Designing a helical minibinder against an archaeal PolB-like exonuclease domain

The site posed a problem of mixed chemistry: a binder had to cover exposed hydrophobic side chains on a short helix while accommodating the histidines and charged residues around them. The target was an archaeal protein annotated as containing a predicted PolB-like 3'-5' exonuclease domain. All structures and binding outcomes described here were computed, and none was measured.

Target sequence: MNTIIFDLSTEGLDPFKHRIIGITTKSKAEERIFTDRNEKKVLEDFWNYIRKNEIEKLVGFNSDNFDIPMLILRSMRHRIKTEKIQHSDLRKIIFKNDYKKGTLKDFQNLLQIEFPNTGFAKMHMSLLWANNRIKNLEDNLLEDVRVTWLLYNNLNEVGII

The starting 93-residue binder: SKSLPDQLLDWLEKSSTNEPGFFTEFLSRMQAIVDSVRAGGGDLAAQKKFLLQSVDLFENAFEEEKDDLPEADRKAAEKQYAEVKAEVEEVTN

Here is the predicted structure of the unmutated complex.
Amino acid sequence: MNTIIFDLSTEGLDPFKHRIIGITTKSKAEERIFTDRNEKKVLEDFWNYIRKNEIEKLVGFNSDNFDIPMLILRSMRHRIKTEKIQHSDLRKIIFKNDYKKGTLKDFQNLLQIEFPNTGFAKMHMSLLWANNRIKNLEDNLLEDVRVTWLLYNNLNEVGII
Amino acid sequence: SKSLPDQLLDWLEKSSTNEPGFFTEFLSRMQAIVDSVRAGGGDLAAQKKFLLQSVDLFENAFEEEKDDLPEADRKAAEKQYAEVKAEVEEVTN
């Protein structure tokens, strides 16, 4: 099944109030960043990428609870054609829906994944974005999708997925 | 010459949530803006807008990061945030 890892960066957690700042994807072949001042363009470029590359499944971290609803509602807000796509949430596979355990950082530490950790938080992205201070933002958007990709591969290697 | 919001944003571009006291420093800079609004200084409308934007975004970011903080830093930031949020509401109403 043609599968990619994805992650959203957003202004905040409320899809009725906050916009998507960017979408990142990772596969074995490539990494992609979809970001623009215009949320509609971010979503159009993402869904065009999904169609062009015949992507059948999205994999994320905590994505069934956050990224997927956010993606759907923001696309609906802009009346953007989406695709029927399967999705899977790596956190849900491991912990079911125990929200008190297992952050992405916990898995980064467990798997001894060393990335340059800039400490770039959602507050950096959303506040800087809101004030047109977006220099080097793209470099920091890829950190979570890369960790999620490594988690996906490790779960596959041990036979969980 | 730089506005207090611009000074906060300059600091933010160079800061890291891995540094001890990041959230406390952010909140201290928000407090400086609150104090400016009370004194009638700077661009009043721009400062109020920035404060409201900062409160909304702080809550989202802190909720996601707080469990990674040392307990003392988390508790200090929680207390400071409660005070700052109340003052932001006071000066922006």

The binder's three helices met target Met123, His124, Leu127 and Leu128, with Arg133 on one flank and the Gly12–Leu13 loop on the other. Each variant carried swaps in the binder and was compared with the baseline, the best design up to that point.

The first variant combined p.Leu57Met and p.Asn60Leu in helix 3, where Leu57 had rested on target Ser126 and Leu127, and Asn60 on Gly12. It was a better predicted binder and became the baseline. Met57 lay against His124 and Leu127, while Leu60 reached Gly12, Leu13 and Met123. Replacing an amide with a hydrocarbon probably suited that nonpolar patch, though either swap could have supplied the gain.

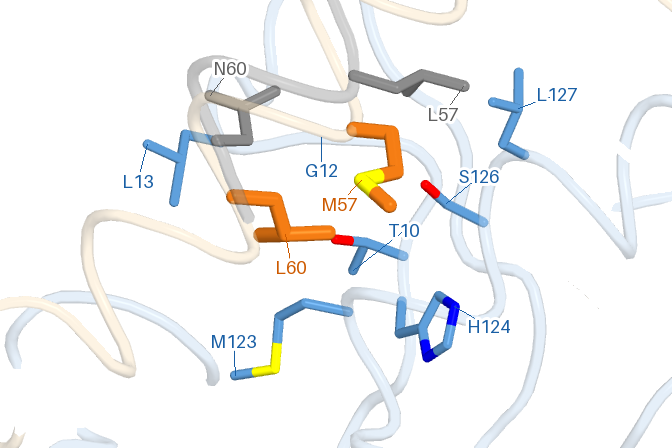
Swaps p.Asn60Leu and p.Leu57Met near target Gly12, Leu13, His124 and Leu127, with old side chains gray, new ones orange and target residues blue. Only one of the repeated predictions is pictured each time, with dashes for its possible hydrogen bonds; the discussion ignores those that don't recur across predictions.

Next came p.Met57Tyr and p.Glu59Asp. Met57 had contacted target His124 and Leu127, and Glu59 had only grazed Leu13. The pair was predicted to improve binding, and both were carried forward. Tyr57 kept the packing and added a hydrogen bond to His124, while Asp59 remained marginal. A ring with a polar tip plausibly suited a histidine beside a leucine, but the tyrosine was not tested alone.

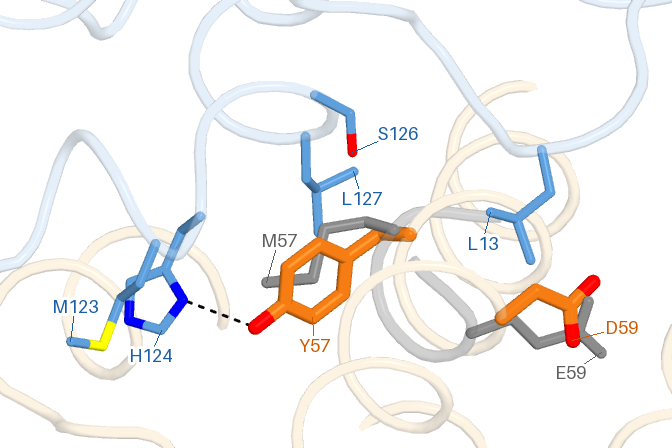
Swaps p.Met57Tyr and p.Glu59Asp with target Leu13, His124 and Leu127.

The swaps p.Ala32Leu and p.Leu60Asn changed an alanine with no steady target contact and the leucine covering target Gly12 and Leu13. This made a poorer predicted binder. Leu32 stayed clear of the target, Asn60 merely brushed the loop, and binder Glu63 lost Leu13. Lost nonpolar cover was the likeliest cause, although Leu32 might have affected the binder's fold.

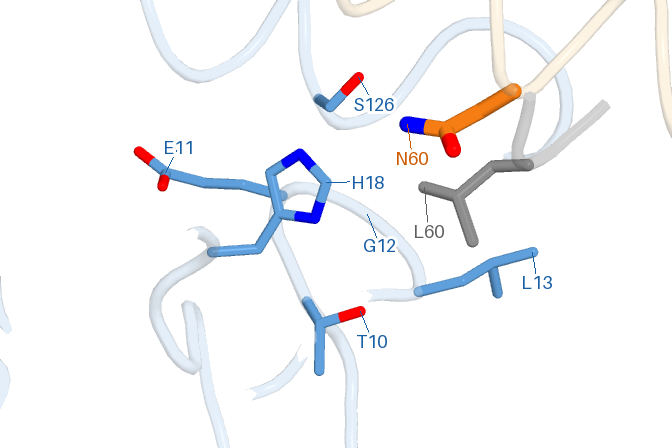
Swap p.Leu60Asn beside target Glu11, Gly12, Leu13 and His18.

In the variant with p.Asp6Leu and p.Thr17Lys, the original aspartate had formed a salt bridge with target Arg133, and the threonine had touched Met123. The swaps were predicted to impair binding. Leu6 hardly reached Arg133, Lys17 lay on Ala121 and Met123, and binder Leu9 slipped off Leu127. The extra reach of the lysine apparently did not make up for the missing charge pair.

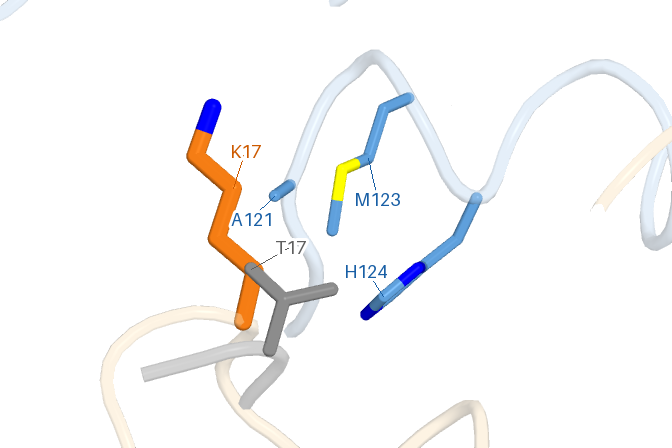
Swap p.Thr17Lys near target Ala121, Met123 and His124.

Helix 1 then received p.Leu9Ala and p.Asp10Asn. Leu9 had spanned target Leu127, Asn131 and Arg133, and Asp10 had paired with that arginine. The result was a poorer predicted binder. Ala9 touched only Arg133, and Asn10 made a neutral hydrogen bond in place of the salt bridge. Reduced packing, lost charge or both could have been responsible.

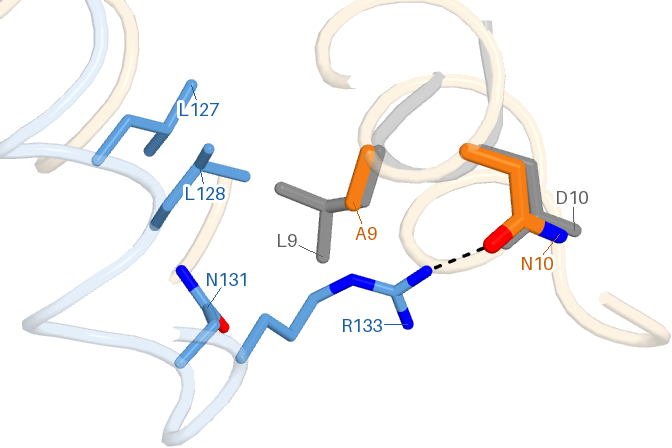
Swaps p.Leu9Ala and p.Asp10Asn facing target Leu127, Asn131 and Arg133.

Another variant joined p.Glu13Val with p.Leu60Ser. Glu13 had lain across target Leu128 and made a salt bridge to Arg133, while Leu60 covered Gly12 and Leu13. Binding was predicted to be greatly impaired. Val13 kept Leu128 but could not pair with the arginine, Ser60 made no steady contact, and binder Asp56 lost His18. Weakening both flanks at once may explain the size of the drop.

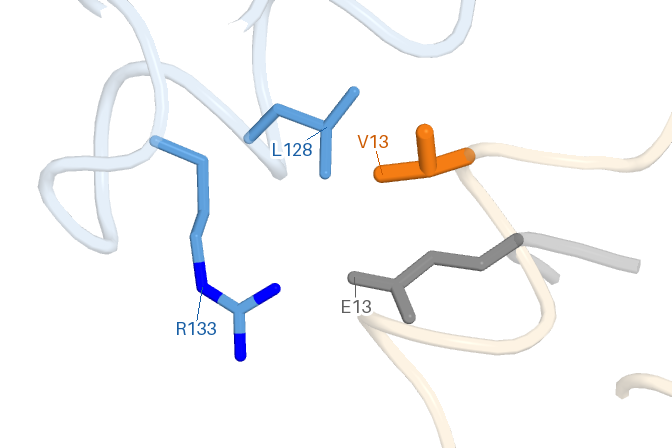
Swap p.Glu13Val beside target Leu128 and Arg133.

With p.Phe22Asn and p.Tyr57Asn, two rings became amides. Both had packed against target His124, and Tyr57 had also hydrogen-bonded to it and touched Leu127. Predicted binding was essentially unchanged, and the baseline stayed. Asn57 still contacted both residues and hydrogen-bonded to His124, Ser126 and the Leu127 backbone, while Asn22 moved to Phe120. The new polar contacts seemed to compensate for the rings, so position 57 did not strictly need an aromatic.

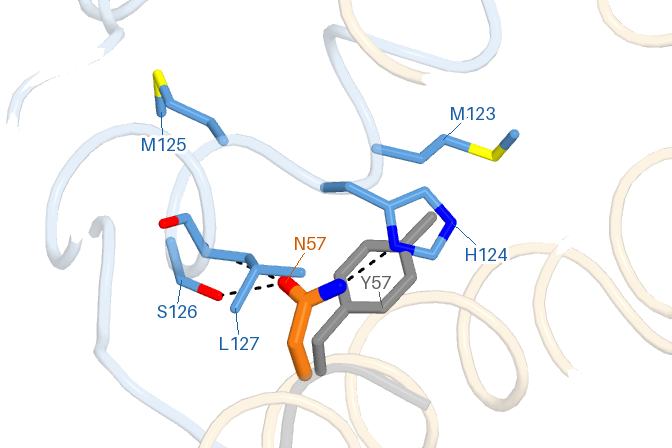
Swap p.Tyr57Asn with target His124, Ser126 and Leu127.

The swaps p.Ser54Ile and p.Asp68Thr altered a serine that skimmed target Leu127 and an aspartate that paired with Lys101 while sitting near the like-charged Asp106. This was a much poorer predicted binder. Ile54 gained Leu127, but binder Phe50 lost it, and Thr68 made no steady contact. The branched isoleucine may have crowded its neighbours, and the lost salt bridge may have added to the cost.

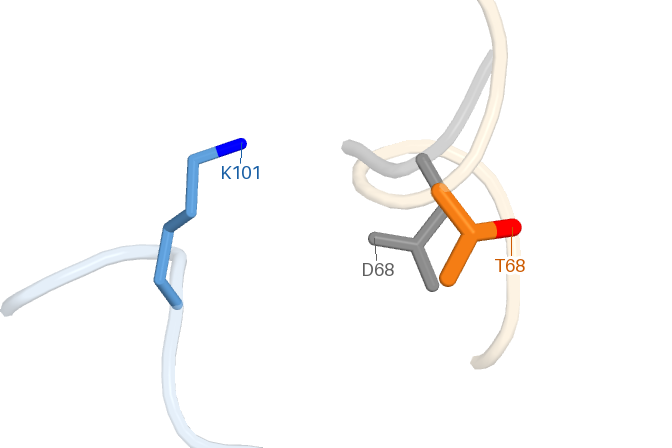
Swap p.Asp68Thr near target Lys101.

Positive charges were introduced by p.Asp6Arg and p.Leu9Lys, replacing a salt bridge to target Arg133 and packing on Leu127, Asn131 and Arg133. The variant was a far poorer predicted binder. No reliable bound arrangement emerged, so its contacts could not be read. Repulsion from Arg133 and a charge forced against Leu127 were reasonable suspects.

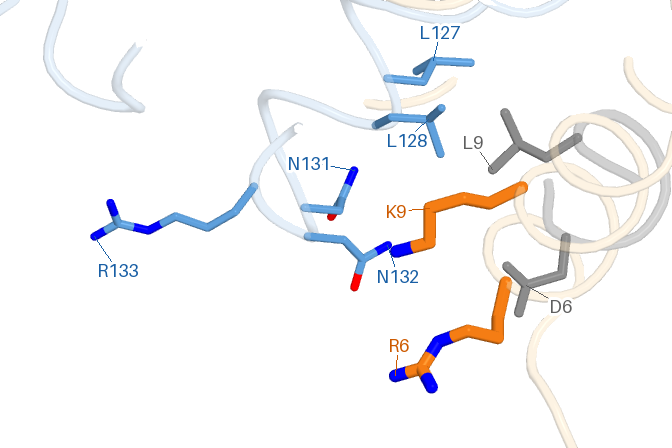
Swaps p.Leu9Lys and p.Asp6Arg with target Leu127, Asn131 and Arg133.

The following pair was p.Glu13His and p.Asp67Pro. Glu13 had engaged target Leu128 and Arg133, and the Asp67 backbone had hydrogen-bonded to Lys101. Together they were predicted to impair binding severely. His13 left both partners for Asn136, and Pro67 had no steady contact. Besides the missing salt bridge, proline may have disturbed helix 3, since it lacks the amide hydrogen that a helix uses.

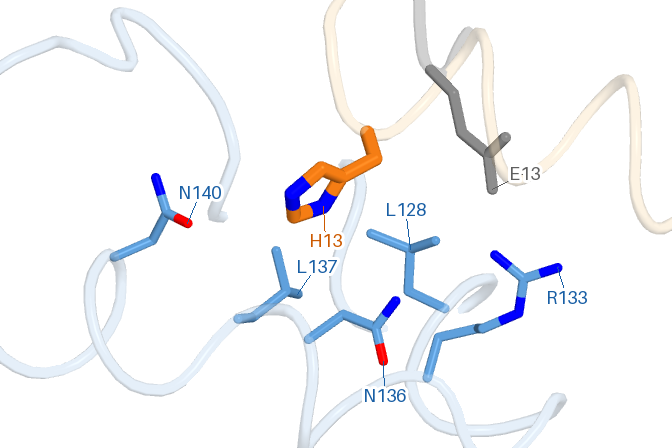
Swap p.Glu13His among target Leu128, Arg133 and Asn136.

Both p.Glu13Asp and p.Lys14Arg preserved charge, at the glutamate that met target Leu128 and Arg133 and a lysine just touching Phe120. A much poorer predicted binder resulted. Asp13 lost the salt bridge and only grazed Phe120 and Leu128, while Arg14 found no steady partner. Aspartate is one methylene shorter than glutamate, which suggested that position 13 needed reach as well as charge.

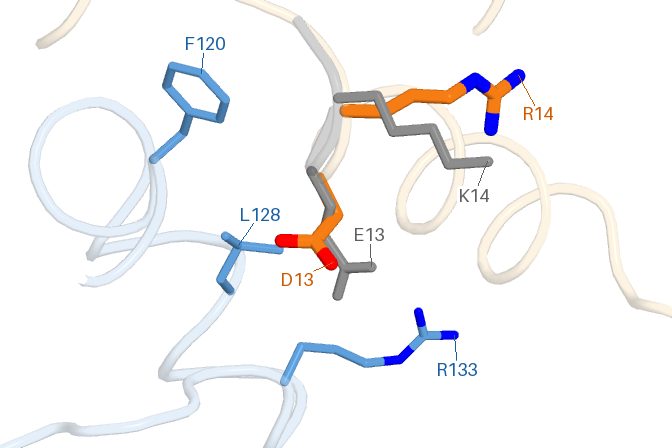
Swaps p.Glu13Asp and p.Lys14Arg near target Phe120, Leu128 and Arg133.

Two phenylalanines were replaced in p.Phe22Asp and p.Phe50Leu. Phe22 had leaned on target His124, and Phe50 on Leu127 and Asn131. The change was predicted to impair binding heavily. Asp22 made no steady contact, and Leu50 scarcely reached either partner. Because position 22 had tolerated asparagine alongside p.Tyr57Asn, the smaller residue at 50 or the new charge at 22 seemed likelier causes than losing the Phe22 ring itself.

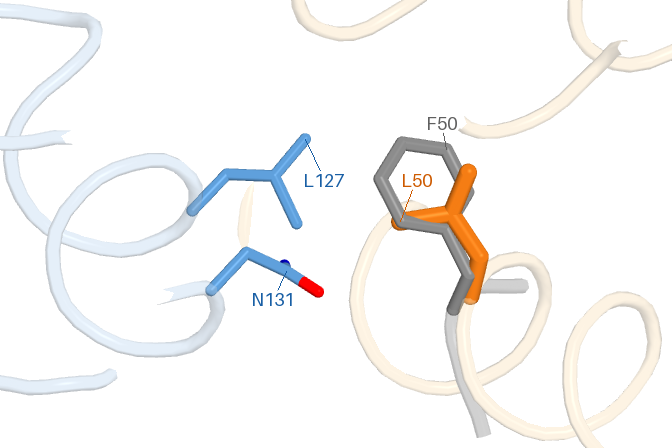
Swap p.Phe50Leu facing target Leu127 and Asn131.

The swaps p.Ser15Tyr and p.Asp56Gly involved a loop serine with a backbone hydrogen bond to target His124, and an aspartate that formed a salt bridge with Lys17 and hydrogen-bonded to His18. This variant was a better predicted binder and took over as the baseline. Tyr15 kept the backbone bond, Gly56 only brushed the target, and binder Asp59 now packed on Leu13. The contacts did not readily explain the gain, though removing a side chain may have let helix 3 settle against the loop.

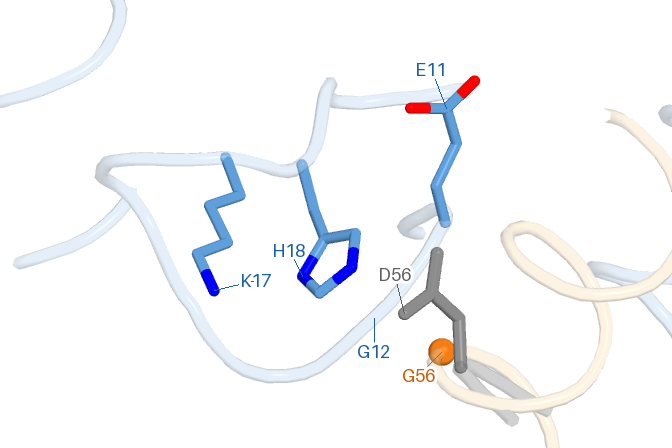
Swap p.Asp56Gly beside target Glu11, Gly12, Lys17 and His18.

Glutamates were then placed by p.Leu12Glu and p.Asp59Glu. Binder Leu12 had covered target His124, Leu127 and Leu128, with a backbone bond to His124, and Asp59 had touched Leu13. The outcome was a far poorer predicted binder. The pose shifted: Glu12 hydrogen-bonded to His124 and kept Leu128 but lost Leu127, while Glu59 had no steady contact. Earlier baselines had carried Glu59, so a charge in the hydrophobic centre was the likelier problem.

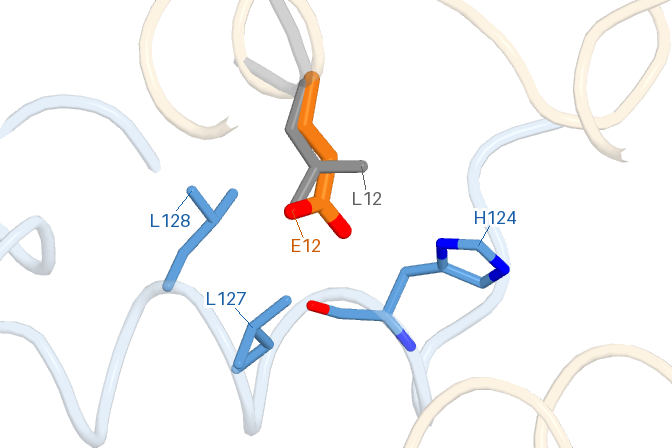
Swap p.Leu12Glu with target His124, Leu127 and Leu128, the old binder laid onto the new pose.

The pair p.Leu9Pro and p.Glu64Asp changed the leucine against target Leu127, Asn131 and Arg133 and a glutamate in faint contact with Thr103. It was predicted to impair binding drastically. The binder could not be placed with confidence. Proline probably both distorted helix 1 and removed the leucine's packing, although the aspartate's share was unknown.

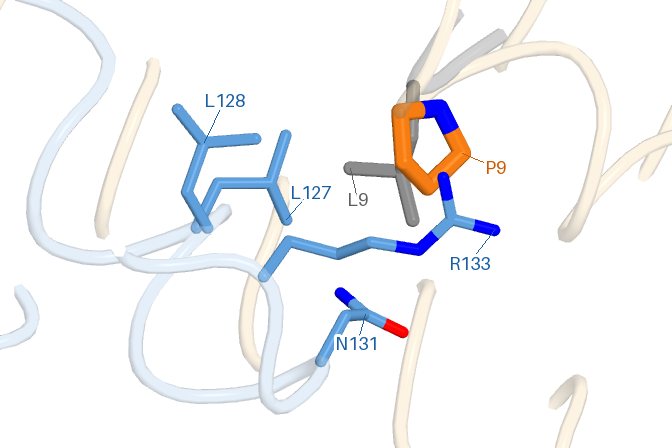
Swap p.Leu9Pro near target Leu127, Leu128, Asn131 and Arg133.

The best design overall carried p.Ser15Tyr, p.Asp56Gly, p.Leu57Tyr, p.Glu59Asp and p.Asn60Leu. It was a far better predicted binder than the start, with a confidently modelled interface.

Final sequence: SKSLPDQLLDWLEKYSTNEPGFFTEFLSRMQAIVDSVRAGGGDLAAQKKFLLQSVGYFDLAFEEEKDDLPEADRKAAEKQYAEVKAEVEEVTN

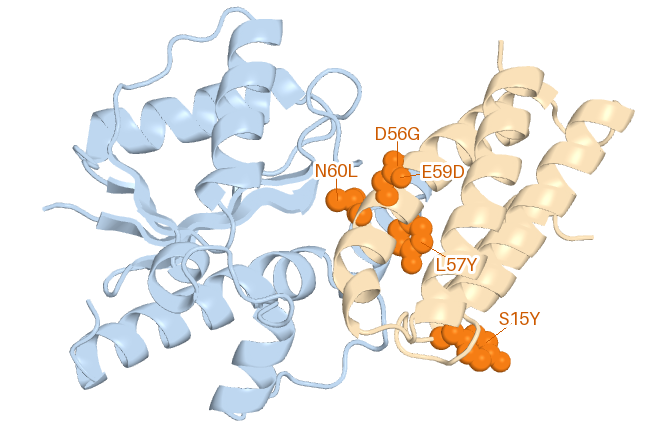
The final complex, with the target pale blue, the binder pale orange and side chains that differ from the start as orange spheres.

Swaps always came in pairs, so single-position preferences remained inferences. The predictions favored large nonpolar side chains over target Leu127 and Leu128, supplied by binder Leu9, Leu12 and Phe50, and another, Leu60, against target Gly12 and Leu13. Target Arg133 was best met by binder Asp6, Asp10 and the full length of Glu13. At binder position 57, a side chain that both packed and hydrogen-bonded to target His124 did well, whether tyrosine or, alongside Asn22, asparagine. Binder Tyr15 and Gly56 were favored together, and the salt bridge from position 56 was dispensable. The predictions argued against positive charge facing Arg133, charged or shortened side chains at positions 9 and 12, polar residues at 60, and proline in the contacting helices.